# Mutational analysis of a minibinder against an ERCC4 domain-containing protein

The starting design is a 70-residue helical minibinder that lays its second and third helices against an ERCC4 domain-containing protein from Pelosinus propionicus.

Target sequence: MPKLTLKGVLRLEDYVIIIDTREKTTLMQEYCDTIGIPWKKKKLNYGDYGLECNGEIMKFTVEKKYGHDELATNFLPKNIERFKREFERSAGNMAVVTIGNREDIAGRNYSHGLAPKFYLAKLKQFEKSYGTEFYFVTEHTANFIVSLLFEGNKANQ

Starting design: MTEEEGKKLVKMLEKIVEEEKKKPSKDKDEVLEWIKEMLRIVVMSTDVSMSVKRKIWDLLREYENLVKSS

On binder helix 2, Leu39 and Arg40 meet the target around Ile35, while Ile41, Val43 and Met44 cover a hydrophobic surface formed by target Leu6, Val9, Tyr15, Val146 and Phe150. Helix 3 follows the target from His140 to Leu148, with binder Trp57 reaching across to target Tyr31, Thr34 and Ile35.

All structures and binding changes are computed, not measured, and reflect how a predictive model rates each interface. Mutations refer to the binder. Each variant is built on and compared with the reference, the best design so far, which is initially the starting design.

## Helix 2 and the adjoining loop

D47K+L60I is predicted to be severely damaging. In the reference, loop residue Asp47 forms a salt bridge with target Lys154, and binder Leu60 grazes target Thr34 and Ile35. The variant cannot be placed reliably. Repulsion between the two lysines is plausible, but the mutations are not separated.

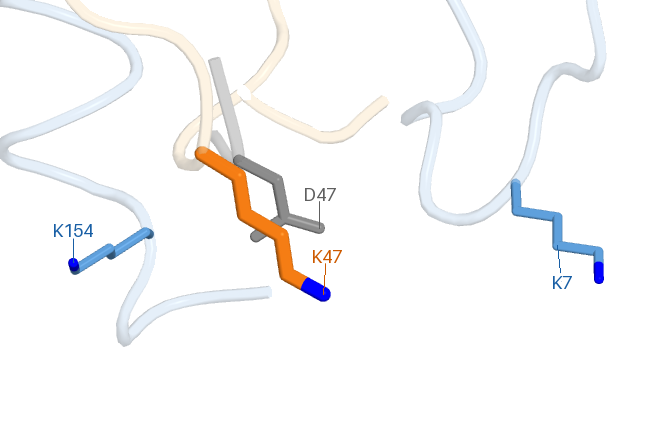
D47K beside target Lys7 and Lys154, with the old side chain gray, the new one orange and target residues blue. Here and below, any dashes link polar atoms that lie close in one sampled model; the description keeps to bonds found in a majority of the models.

M1L+R40D is expected to be a much weaker binder. Binder Met1 originally rests on target Leu6, while Arg40 lies along target Ile35, Gly36 and Ile37 and hydrogen-bonds to the Ile35 backbone. Aspartate has neither that reach nor a donor group, which may contribute to the lack of a dependable binding mode.

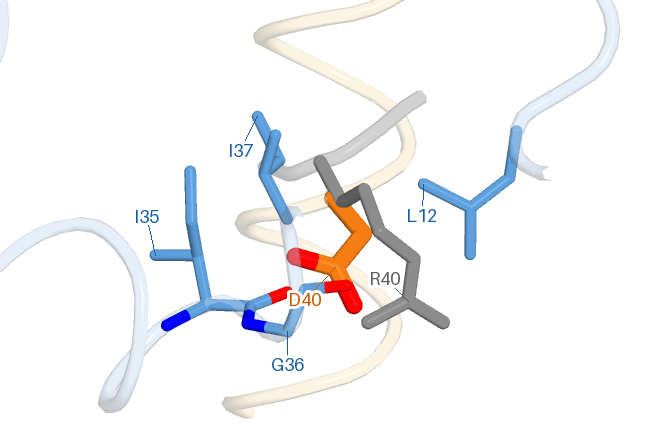
R40D, overlaid on the reference pose, with target Leu12, Ile35, Gly36 and Ile37.

Predicted binding is sharply reduced by M44I. Methionine at this helix 2 position spans target Tyr15 and Phe150, whereas isoleucine keeps only Phe150. New contacts from binder Val43 and Lys53 to target Ser147 do not compensate, suggesting that the site needs a long, flexible hydrophobic side chain.

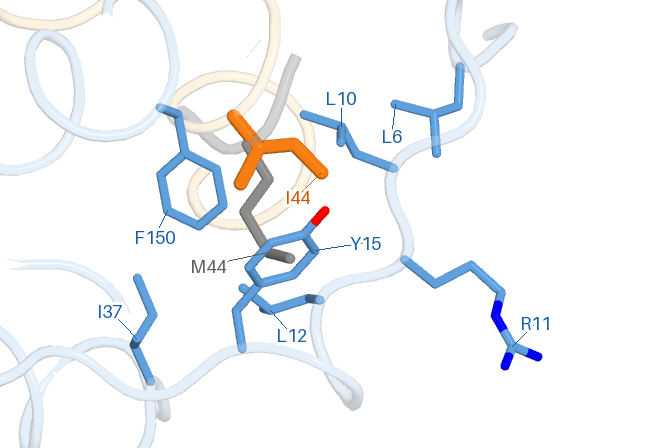
M44I among target Leu10, Leu12, Tyr15 and Phe150.

## Helix 3 and neighboring helix 2 positions

D47E+R54Y is predicted to be tolerated, with essentially no change, and is not carried forward. On helix 3, Tyr54 keeps the arginine's contact with target His140 and adds Phe144, but Glu47 gives up the salt bridge to target Lys154. A gain and a loss may cancel, or both may be unimportant.

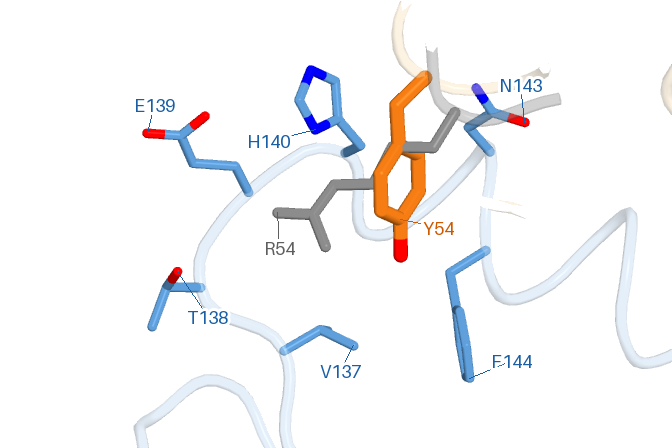
R54Y near target His140, Asn143 and Phe144.

L60F is predicted to impair binding. The helix 3 leucine only brushes target Thr34 and Ile35. Phenylalanine settles against Thr34, but binder Lys36 loses its contact there and binder Arg61 loses its hydrogen bond to target His140. The larger ring appears to displace existing interactions.

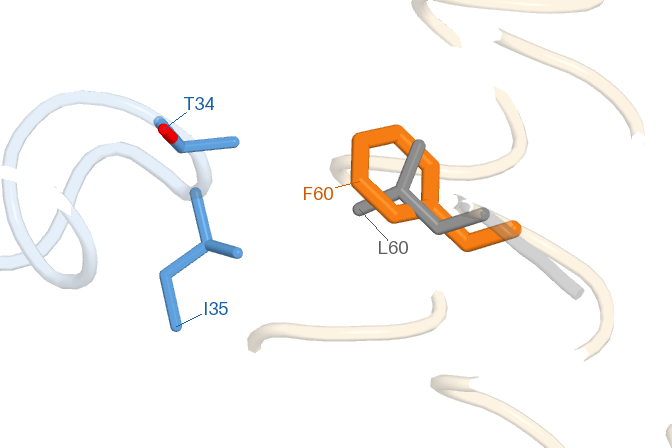
L60F beside target Thr34 and Ile35.

With E5L+V43L, predicted binding is reduced. Leu5 on helix 1 skims target Leu4, where glutamate had no lasting contact. Leu43 on helix 2 retains target Val146 and adds Ser147, yet binder Ile41 separates from target Val9. The extra bulk may shift helix 2, although either mutation could be responsible.

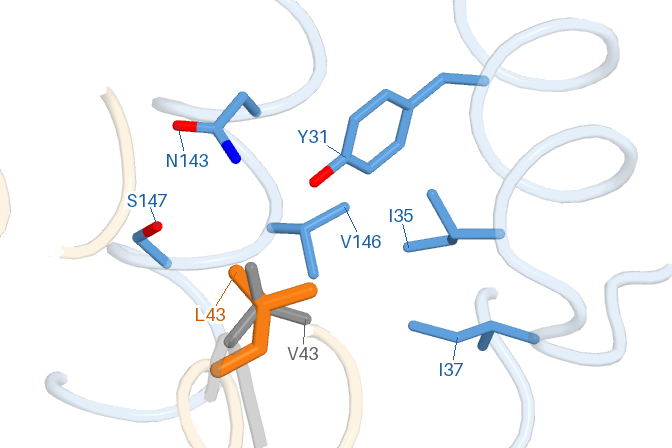
V43L facing target Ile35, Asn143, Val146 and Ser147.

R40W+K53R is predicted to impair binding greatly, and no convincing complex emerges. Tryptophan is unlikely to reproduce the hydrogen bond from Arg40 to the target Ile35 backbone. However, Lys53 on helix 3, which lightly touches target Asn143 and Ser147, changes too, so the cause is unresolved.

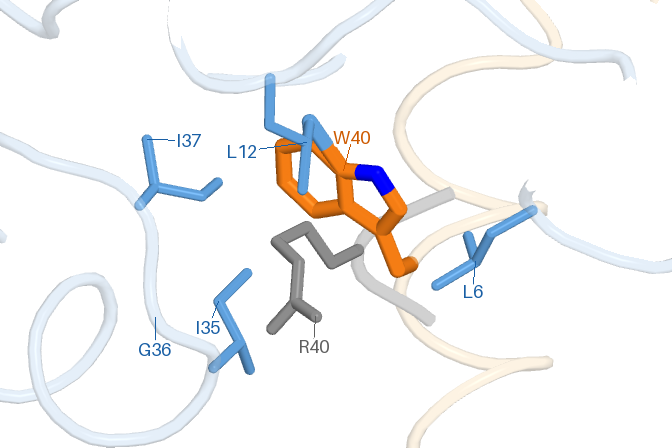
R40W with target Leu6, Leu12, Ile35, Gly36 and Ile37.

## The binder's N-terminus and the hydrophobic contacts

M1E+M50N is expected to be a weaker binder. Glu1 loses the methionine's contact with target Leu6. On helix 3, Met50 covers target Phe144, Ser147 and Leu148, while Asn50 keeps Phe144 and hydrogen-bonds to Ser147 but misses Leu148. The polar interaction seemingly fails to repay the lost hydrophobic packing.

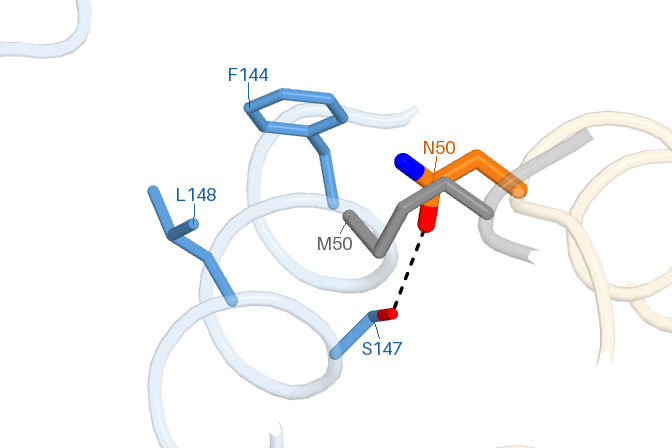
M50N against target Phe144, Ser147 and Leu148.

E5I is predicted to be damaging. Neither side chain at this helix 1 position holds a stable contact with the target, but binder Met1 disengages from target Leu6. The effect is probably indirect, perhaps through the positioning of the binder's N-terminus.

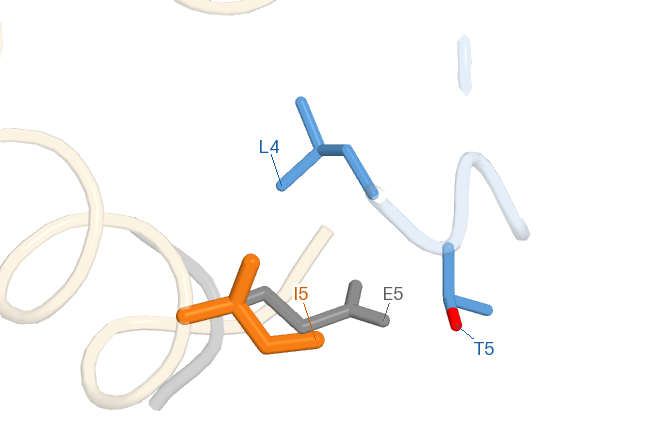
E5I near target Leu4 and Thr5.

For K36R+M50V, predicted binding is greatly reduced, and the binder's placement becomes uncertain. In the reference, Lys36 on helix 2 leans on target Thr34. Valine is probably too short to cover the target patch from Phe144 to Leu148 as Met50 does, though the arginine may also contribute.

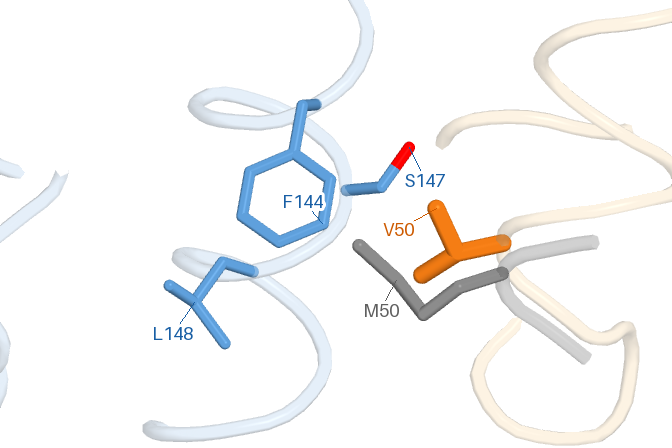
M50V with target Phe144, Ser147 and Leu148.

K36R+R40N is predicted to be highly damaging. Both original residues sit on the target segment from Thr34 to Ile37, and the variant has no well-defined pose. Asparagine can donate a hydrogen bond but may not reach the target Ile35 backbone. Because K36R recurs here, it remains a suspect as well.

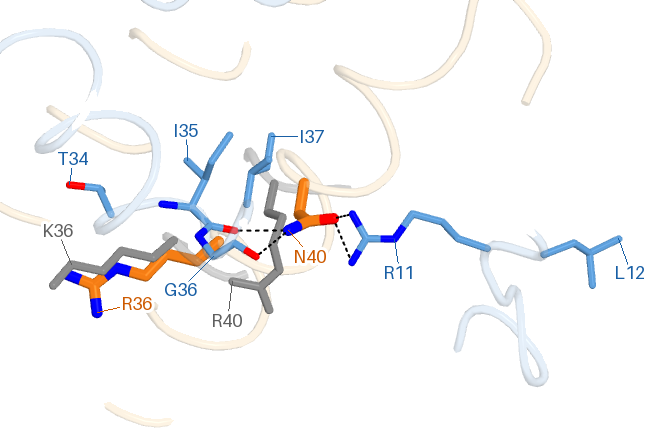
K36R+R40N around target Thr34, Ile35, Gly36 and Ile37.

M1Y is expected to give a far weaker binder. Tyrosine only grazes target Leu6, against which methionine packs, and binder Arg40 loses its packing on target Ile35. A new hydrogen bond from binder Thr46 to target Lys154 does not offset this. A flexible side chain seems to suit the terminus better than a rigid ring.

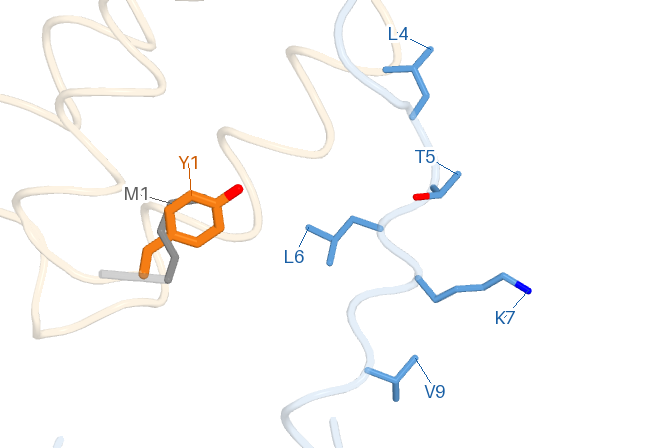
M1Y beside target Leu4, Leu6, Lys7 and Val9.

I41T+K53E is predicted to impair binding severely, leaving no reliable docked structure. Threonine brings a hydroxyl to the helix 2 site where Ile41 meets target Leu6 and Val9, and glutamate reverses the charge beside target Asn143 and Ser147. Either change could account for the loss.

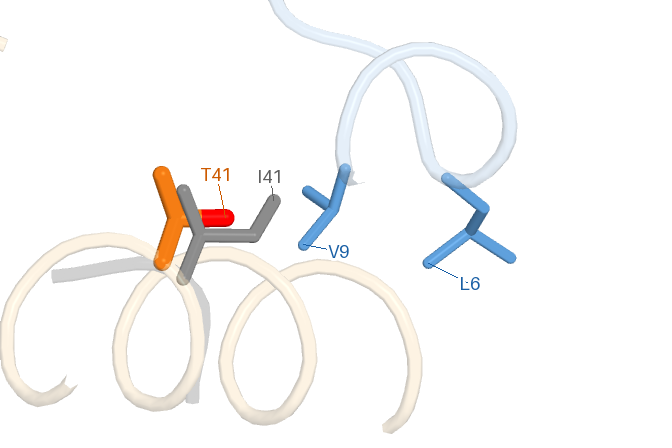
I41T with target Leu6 and Val9.

Predicted binding is reduced for M38G. Neither residue contacts the target persistently, yet binder Met1 leaves target Leu6 and binder Arg61 loses its hydrogen bond to target His140. Glycine favors helices poorly and may loosen helix 2 and the packing around it.

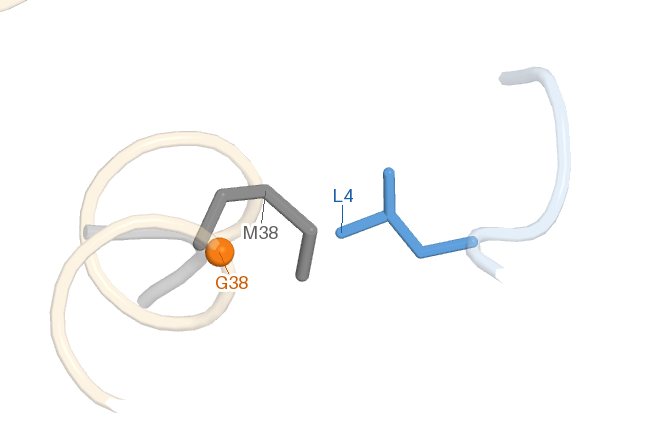
M38G near target Leu4.

## The surface around target His140, Asn143 and Ile35

K53R is predicted to be strongly damaging, and the binder finds no trustworthy placement. The light contacts of Lys53 with target Asn143 and Ser147 do not explain so large an effect. This mutation alone could account for the R40W+K53R result, which therefore says little about tryptophan.

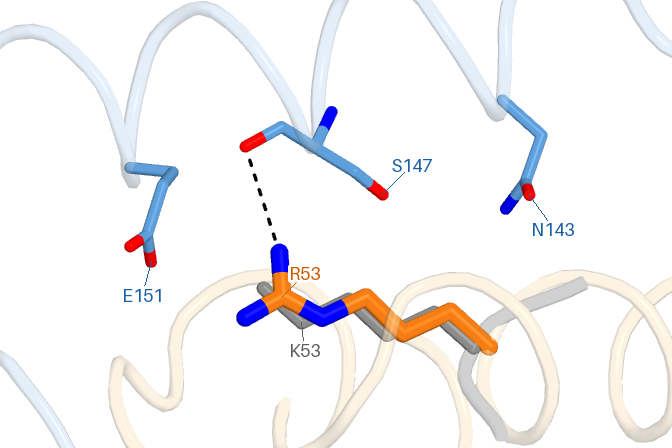
K53R beside target Asn143, Ser147 and Glu151.

R54F is predicted to improve binding greatly and becomes the reference. Arg54 contacts only target His140, whereas phenylalanine lies against His140, Asn143 and Phe144. Binder Lys53 gains a backbone hydrogen bond to target Asn143, although binder Arg61 loses its bond to His140. An aromatic ring appears to suit this ring-lined patch. The earlier tyrosine may have been held back by its hydroxyl or by the accompanying D47E.

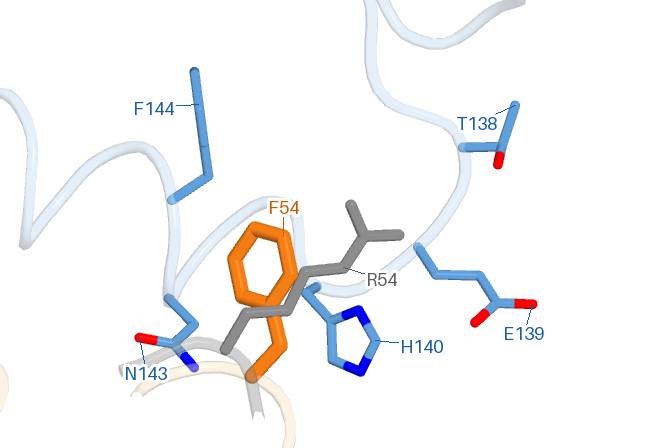
R54F near target His140, Asn143 and Phe144.

Against this new reference, D58L is expected to be a much weaker binder. Leucine on helix 3 still touches target His140 but cannot make the aspartate's hydrogen bond to it, and binder Lys53 and Phe54 lose their interactions with target Asn143. Asp58 may hold the helix in position for those neighbors.

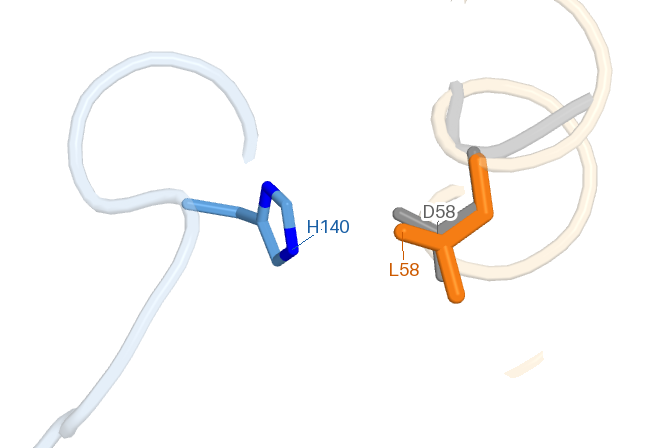
D58L beside target His140.

E37R+L39M is predicted to be advantageous, and both helix 2 mutations join R54F in the reference. Position 37 makes no stable target contact before or after, and Met39 rests on target Ile35 as leucine did. Binder Val43 gains target Ser147, while binder Lys36 leaves Ile35. These small shifts neither explain the gain nor show which mutation provides it.

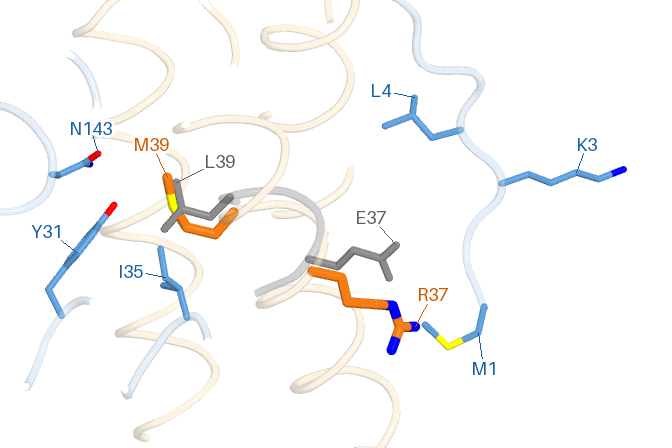
E37R+L39M with target Met1, Lys3, Leu4, Tyr31, Ile35 and Asn143.

I41V+F54L is predicted to impair binding. Val41 loses the isoleucine's contacts with target Leu6 and Val9, and Leu54 keeps target Phe144 but not His140 or Asn143. Binder Lys53 also loses its backbone hydrogen bond. Both smaller side chains seem to underfill their sites, though their separate costs are unknown.

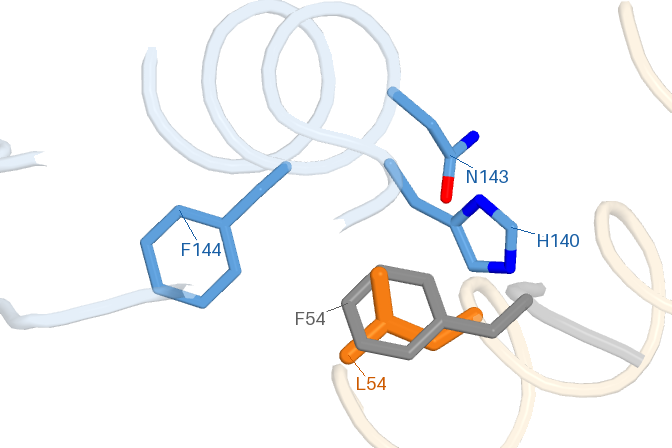
F54L facing target His140, Asn143 and Phe144.

## The interface as a whole

The best design carries E37R+L39M+R54F. Its interface is modelled with confidence, and it is expected to be a much stronger binder than the starting design.

Final design: MTEEEGKKLVKMLEKIVEEEKKKPSKDKDEVLEWIKRMMRIVVMSTDVSMSVKFKIWDLLREYENLVKSS

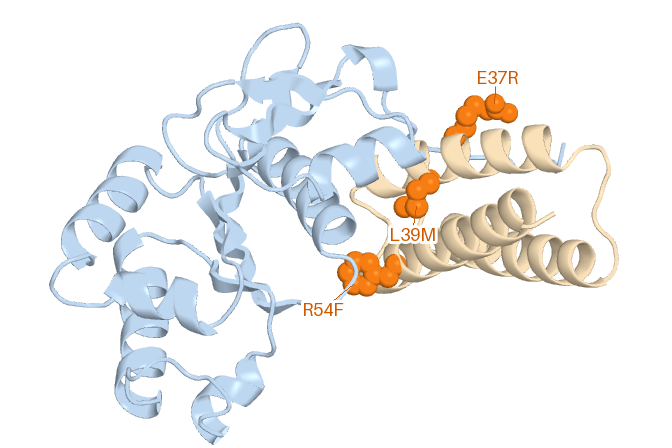
The final complex, with the target pale blue, the binder pale orange and the mutated side chains as orange spheres.

The predictions favor a broad hydrophobic interface held by a few hydrogen bonds. Single mutations give the clearest support to binder Phe54 against target His140, Asn143 and Phe144, to Asp58 as a hydrogen-bond partner for target His140, and to flexible methionines at binder position 44, spanning target Tyr15 and Phe150, and position 1, on target Leu6. Lysine is preferred at binder position 53.

Paired mutations suggest, less firmly, keeping binder Arg40 for its reach to the target Ile35 backbone and Ile41 and Met50 for hydrophobic coverage. Binder Arg37 and Met39 are supported only as a pair, and binder Trp57 packs extensively but is untested. The predictions disfavor shorter or more polar side chains at the hydrophobic sites, aromatic rings at binder positions 1 and 60, isoleucine at position 5 and glycine at position 38. Even conservative replacements such as K53R and M44I carry a large predicted cost.